Minibinder substitutions against a Tsi6 domain-containing protein

Target, a Tsi6 domain-containing protein from Gammaproteobacteria (possibly a single domain of it): MTATDRLSLLQYEHLGLDDVAAAEFKVALGELRKLALGDRYEHHAALHLGDIAEAENRQQLDQTKNWGIGFLQGLTCAQTLTEEQVRALRGVFQAAAKRSLARMPG

Starting minibinder, 65 residues: MEEALRALRAAFEEKLQALIDEVNDDDGGLSDDEIQERIDDLLGWYYPGQFAIWLVFQEREEEQN

Here is the predicted structure of the unmutated complex.
Amino acid sequence: MTATDRLSLLQYEHLGLDDVAAAEFKVALGELRKLALGDRYEHHAALHLGDIAEAENRQQLDQTKNWGIGFLQGLTCAQTLTEEQVRALRGVFQAAAKRSLARMPG
Amino acid sequence: MEEALRALRAAFEEKLQALIDEVNDDDGGLSDDEIQERIDDLLGWYYPGQFAIWLVFQEREEEQN
């Protein structure tokens, strides 16, 4: 694991994730970074992705996904992102939620 | 910022009104606990949205300095 990879995981290790959740977060973070939203928006979107990966059950997953979708709606209302960026970011959140859901029993 | 907050509030109010309408239909389908959970979910969506708007306009203000 390179120092750059450890920086990404250290951002999330601050949140106390297990190995599987950390791997899912790393995938989602990679997708997020490709959107080039800017440091401030990327940072907060990444926190939401961490919460989604950390979810331990369906209720917590739905809750954390909902928080992220609300954040996205606020960015949409502020018209700071293109329609393509909004669609892409929504897809990043949805994919992260699907990965976390697939990990859950039931 | 005011226009963005107004747009978000309108979306929130639409969702809240839909919940109110569902509760007021005499169907008895939602318990008090379920209603509270729906309200909590809506606020859980709304507050991060407000924060995102604030974040955008704080960034814009900082760039103008």

The site is mostly helical. Binder helix 2 runs across target Trp67, Gly70, Phe71 and Gly74 toward target Arg40 and Tyr41, while binder helix 1 rests on target Gln73, Cys77 and Ala78. Every structure and binding outcome here is computed, not measured. Each trial modifies the template, meaning the best design so far.

1. Asp41Pro + Val56Ile. Binder Asp41 has a backbone hydrogen bond to target Asn66, and Val56 sits against target Tyr41, Ala78 and Thr80. Placed in the template, the pair shifts predicted binding very unfavorably. Ile56 adds target Leu75, but binder Arg60 loses its hydrogen bond, and Phe51 and Leu55 lose aromatic contacts. Proline may distort helix 2, or isoleucine may crowd the interface.

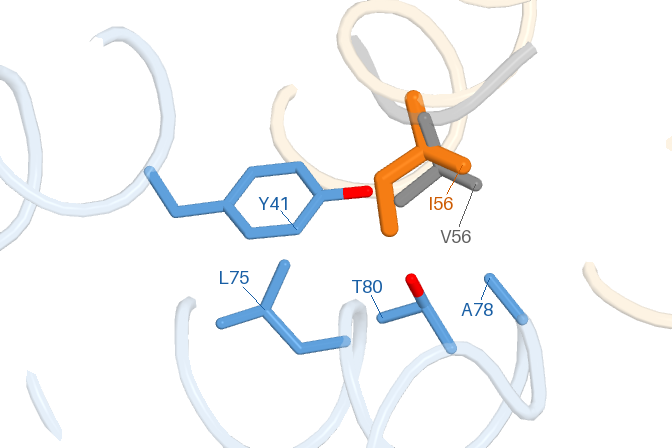
Val56Ile with target Tyr41, Leu75, Ala78 and Thr80; old side chains are gray, new ones orange and target residues blue. The close-ups each come from a single predicted structure, whose polar contacts are dashed; some don't hold up in repeat predictions, and the text doesn't count them.

2. Asp41Glu + Arg60Phe. Binder Asp41 bonds to target Asn66, and Arg60 to the backbone of target Ala78. These substitutions disfavor binding in the prediction. Glu41 keeps its backbone bond, but Phe60 finds no lasting partner, so losing the arginine's hydrogen bond is a plausible cause.

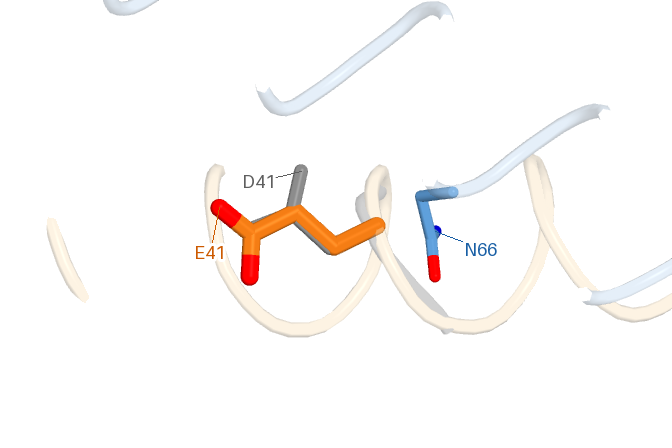
Asp41Glu beside target Asn66.

3. Ala4Ser + Asp41Thr. Binder Ala4 lies against target Cys77 and Ala78, and Asp41 bonds to target Asn66. Carrying both, the binder is improved in predicted binding and becomes the template. Ser4 hydrogen-bonds to the backbone of target Cys77, and Thr41 keeps the existing backbone bond. Either the added bond or the removal of a negative charge could be responsible.

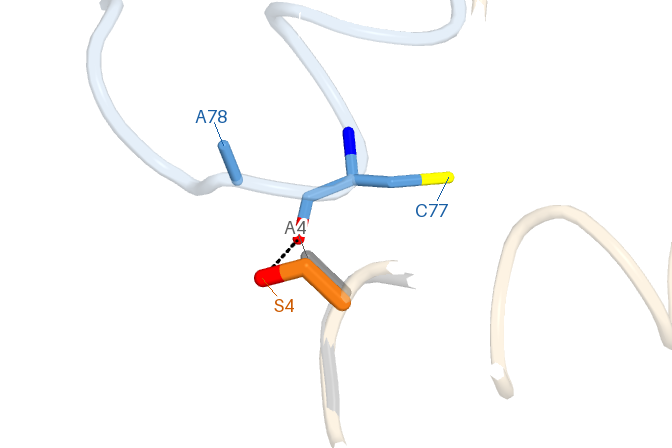
Ala4Ser with target Cys77 and Ala78.

4. Ser4Ala + Leu8Asn + Gln58Asp + Glu59Pro. Binder Ser4 and Leu8 meet target Gln73, Cys77 and Ala78 between them, Gln58 grazes target Arg40, and Glu59 hydrogen-bonds to target Tyr41. Modelled binding deteriorates sharply, and the binder cannot be placed reliably. Proline within a helix and the loss of leucine's nonpolar surface are both suspects.

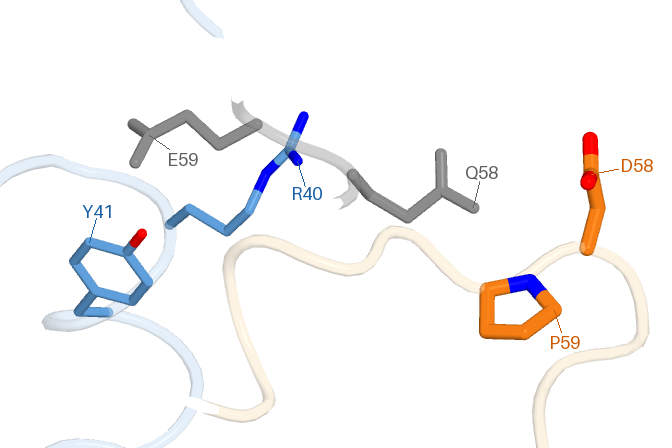
Glu59Pro + Gln58Asp, overlaid on the earlier pose, with target Arg40 and Tyr41.

5. Pro48Ile. Binder Pro48 rests on target Trp67 and Phe71. This substitution is predicted to help binding and is carried forward. Ile48 keeps both partners and adds target His48, while the backbone bond of binder Thr41 moves to target Trp67. Isoleucine probably fills this aromatic patch better, and removing proline may make the helix more regular.

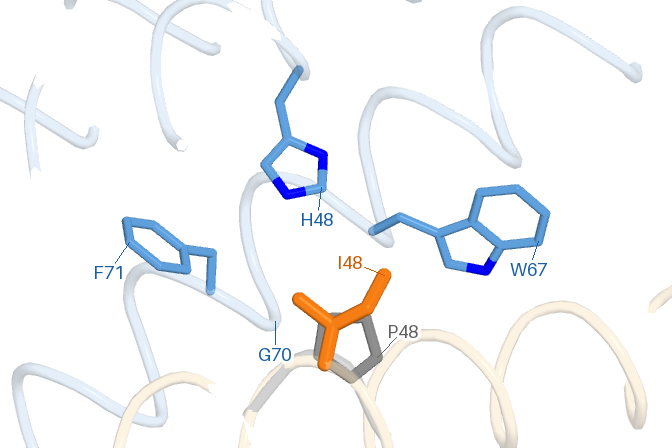
Pro48Ile with target His48, Trp67, Gly70 and Phe71.

6. Glu37His + Thr41Glu + Glu59Asp + Arg60Lys. The old residues hydrogen-bond to target Gln63, Trp67, Tyr41 and Ala78, respectively. Predicted affinity decreases greatly relative to the template. Asp59 gains a salt bridge to target Arg40, but His37 and Lys60 lose their hydrogen bonds, and Glu41 lies near target Asp62. The lost bonds and like-charge repulsion likely outweigh the gain.

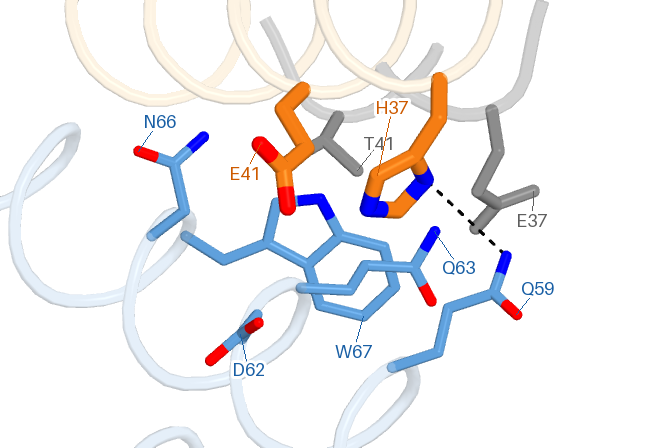
Thr41Glu + Glu37His with target Gln59, Asp62, Gln63, Asn66 and Trp67.

7. Ala7Asn + Ala52Glu. Binder Ala7 touches target Cys77, and Ala52 nestles among target Phe71, Gly74 and Leu75. Together they shift computed binding strongly for the worse. Glu52 forms a salt bridge with target Arg40, but Asn7 keeps only faint contact, and binder Phe51 and Leu55 lose target His44. A long, charged side chain probably fits poorly in alanine's small nonpolar space at 52.

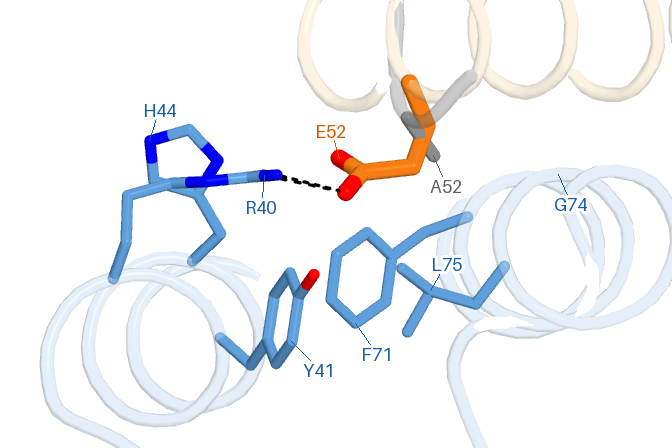
Ala52Glu with target Arg40, Tyr41, His44, Phe71, Gly74 and Leu75.

8. Ile53Val + Trp54Lys. Binder Ile53 covers target Gly74, while Trp54 has no consistent partner. The pair has a neutral influence on predicted binding and is not kept. Val53 still covers the glycine and Lys54 stays off the target, which may explain the tolerance.

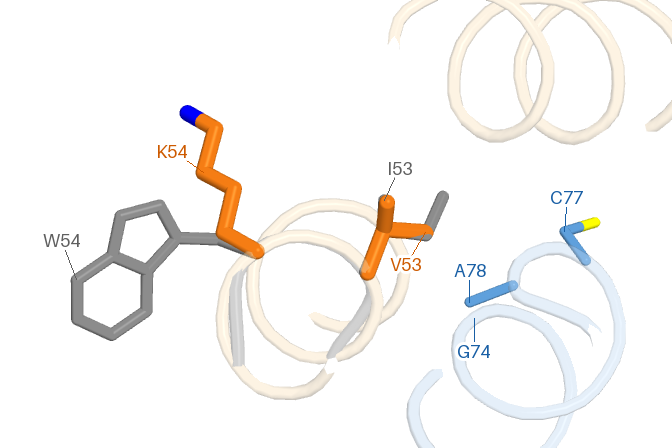
Ile53Val + Trp54Lys with target Gly74, Cys77 and Ala78.

9. Ile53Glu + Glu59Ile. Binder Ile53 covers target Gly74, and Glu59 bonds to target Tyr41. With these substitutions, the binder is severely impaired in predicted binding. No dependable bound arrangement emerges. Burying a charge at 53 may be costly, and the isoleucine side chain at 59 cannot hydrogen-bond.

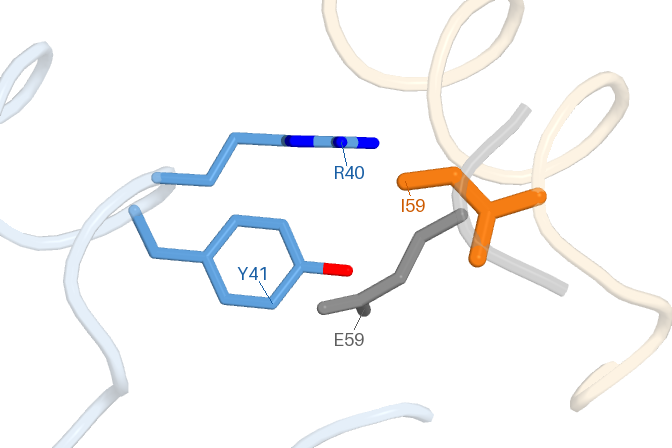
Glu59Ile, overlaid on the earlier pose, with target Arg40 and Tyr41.

10. Asp40Glu. Binder Asp40 only brushes target Trp67. Modelled binding remains comparable, and the template stands. Glu40 makes the same marginal contact with the same charge, so its extra length seems to matter little.

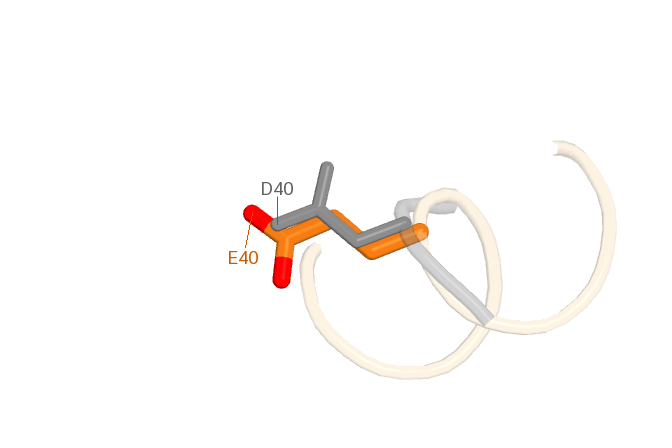
Asp40Glu, with no target residue near enough to draw.

11. Ser4Ala + Gln64Ala. Binder Ser4 bonds to the backbone of target Cys77, and Gln64 makes no lasting contact. The pair is binding-neutral in the prediction and is not adopted. Ala4 loses the bond but lies against target Cys77 and Ala78. The bond thus looks dispensable, which points indirectly to Thr41 for the gain in trial 3.

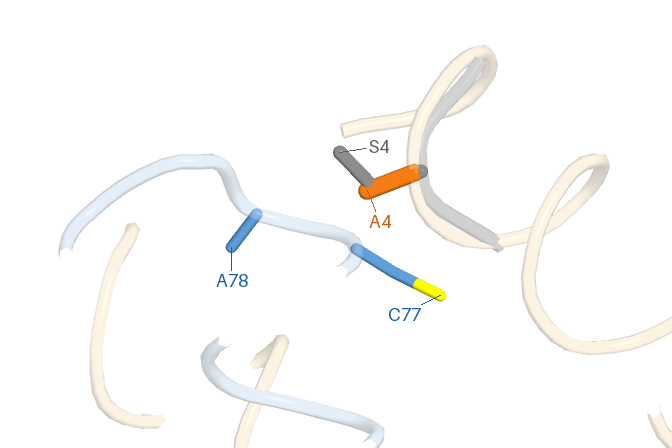
Ser4Ala with target Cys77 and Ala78.

12. Val56Met + Gln58Trp. Binder Val56 fits among target Tyr41, Ala78 and Thr80, and Gln58 grazes target Arg40. Expected affinity falls steeply, and the binder's placement becomes uncertain. Both replacements are bulkier, and crowding at 56 would agree with trial 1, though neither trial isolates it.

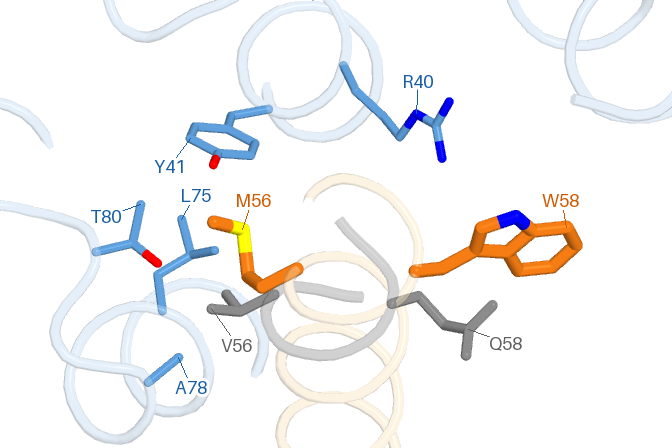
Val56Met + Gln58Trp with target Arg40, Tyr41, Leu75, Ala78 and Thr80.

13. Ile53Leu. Binder Ile53 covers target Gly74. In the template, this substitution shifts predicted binding unfavorably. Leu53 keeps that contact and adds target Cys77 and Ala78, so the contacts do not explain the loss. Since valine is tolerated, a β-branched shape may suit this position.

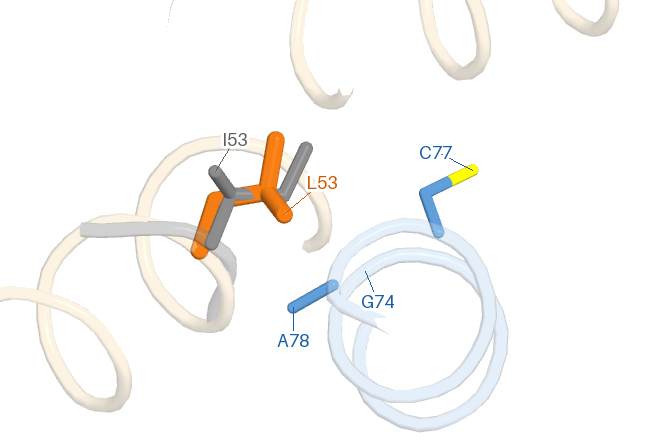
Ile53Leu with target Gly74, Cys77 and Ala78.

14. Leu8Lys + Leu55Phe. Binder Leu8 lies on target Gln73 and Cys77, and Leu55 among target Arg40, Tyr41, His44 and Phe71. The pair strongly disfavors modelled binding, leaving no trustworthy complex. A charge at 8 or a rigid ring at 55 could disrupt close packing.

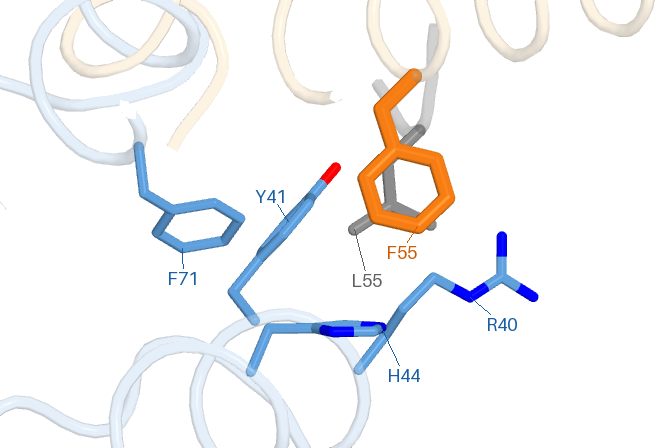
Leu55Phe, overlaid on the earlier pose, with target Arg40, Tyr41, His44 and Phe71.

15. Ala11Ile + Glu37Asp + Asp40Glu + Glu61Ala. Binder Ala11 and Asp40 skim target Gln73 and Trp67, respectively, Glu37 meets target Gln59 and Gln63, and Glu61 has no regular partner. Carrying all four, the binder improves in predicted binding and becomes the template. Ile11 settles against target Gln73, and binder Thr41 takes over the hydrogen bond to target Gln63 from position 37, while Trp45 loses target Ile69. Added packing at 11 may contribute, but only Asp40Glu has been tried alone, with no clear effect.

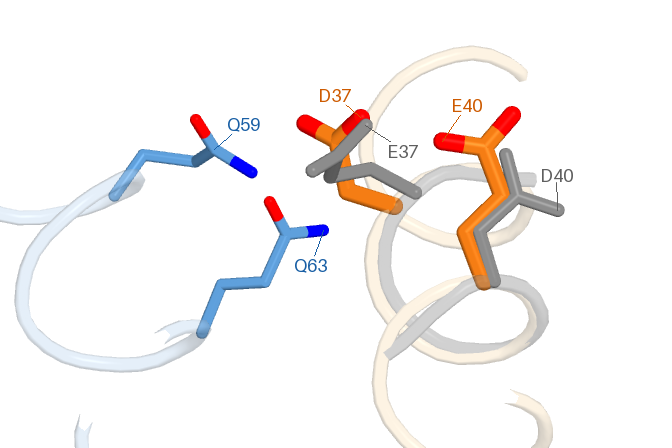
Glu37Asp + Asp40Glu with target Gln59 and Gln63.

16. Glu62Asp. Binder Glu62 forms a salt bridge with target Arg40. Computed binding stays comparable, and the template is retained. The shorter side chain keeps the bridge, suggesting that charge matters more here than length.

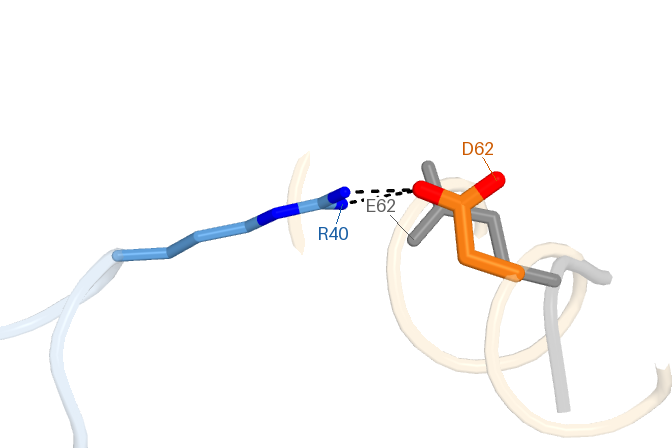
Glu62Asp beside target Arg40.

17. Ile11Leu + Glu40Asn + Gly49Val + Phe57Pro. Binder Ile11 rests on target Gln73. The others make only light contact: Glu40 with target Gln63 and Trp67, Gly49 with target Gly70, Phe71 and Gly74, and Phe57 with target Ala78. The set is predicted to hinder binding greatly, and no reliable placement results. Valine may wedge binder and target apart, and proline may break helix 2.

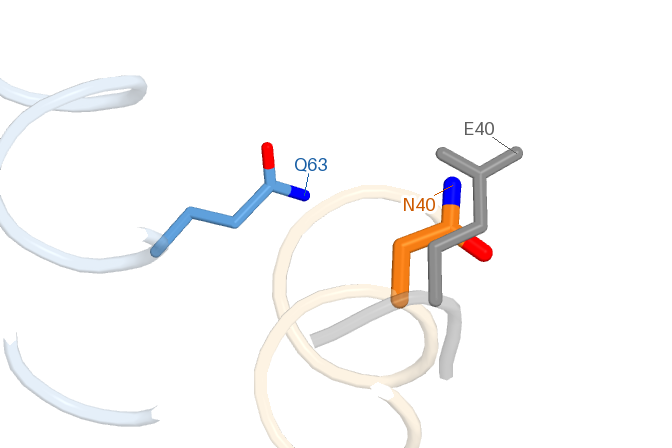
Glu40Asn, overlaid on the earlier pose, with target Gln63.

18. Ile53Val + Trp54Arg. Binder Ile53 covers target Gly74, and Trp54 lacks a stable contact. Predicted affinity is maintained, and the template stays. As in trial 8, valine preserves the contact, and a positive charge at 54 seems harmless because it lies outside the interface.

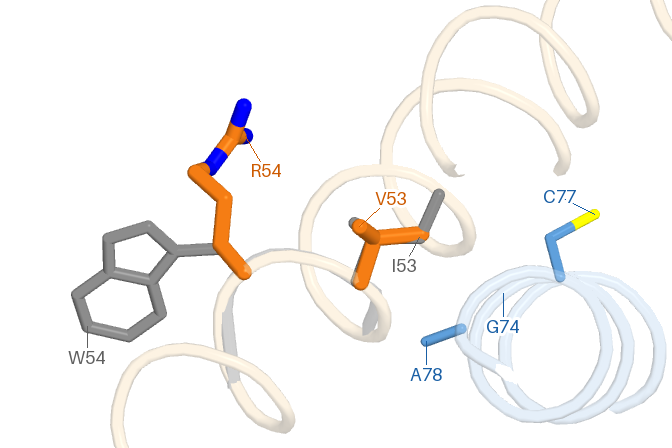
Ile53Val + Trp54Arg with target Gly74, Cys77 and Ala78.

19. Ala7Val + Ile11Gln. Binder Ala7 touches target Cys77, and Ile11 touches target Gln73. The pair leaves predicted binding about where it was and is not kept. Both contacts persist, and Gln11 adds a hydrogen bond to target Gln73, so position 11 apparently need not be nonpolar.

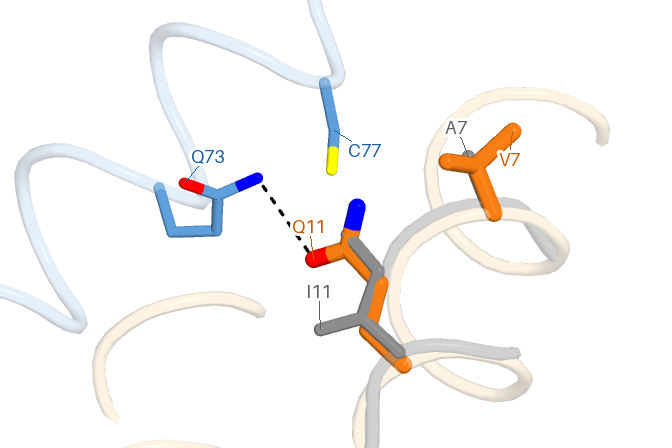
Ile11Gln + Ala7Val with target Gln73 and Cys77.

The best design comes from trial 15 and carries Ala4Ser + Ala11Ile + Glu37Asp + Asp40Glu + Asp41Thr + Pro48Ile + Glu61Ala. It is predicted to bind far better than the start, with a confidently modelled interface.

Final sequence: MEESLRALRAIFEEKLQALIDEVNDDDGGLSDDEIQDRIETLLGWYYIGQFAIWLVFQERAEEQN

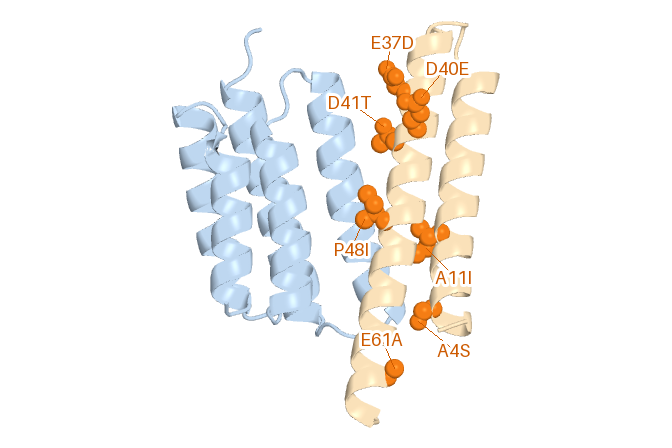
The final complex, with the target pale blue, the binder pale orange and side chains that differ from the start as orange spheres.

The predictions favor a binder whose helix 2 presents a nonpolar face, built from Trp45, Ile48, Phe51, Ala52, Ile53, Leu55 and Val56. Single substitutions support isoleucine over proline at 48, against the target's aromatic rings, and over leucine at 53, where valine also serves. Combined substitutions suggest, less firmly, keeping 49 and 52 small, valine at 56, and leucine at 8 and 55.

Around this face, the favored design uses polar side chains: binder Thr41 pairs with target Gln63, Glu59 with target Tyr41, Arg60 with the backbone of target Ala78, and either acidic residue at 62 with target Arg40. Binder positions 4, 7, 11, 40 and 54 allow some variation. The predictions argue against new prolines in helix 2, charges at 8, 52 or 53, extra bulk at 49, 55 or 56, and an acidic residue at 41 near target Asp62, although each was tested only alongside other substitutions.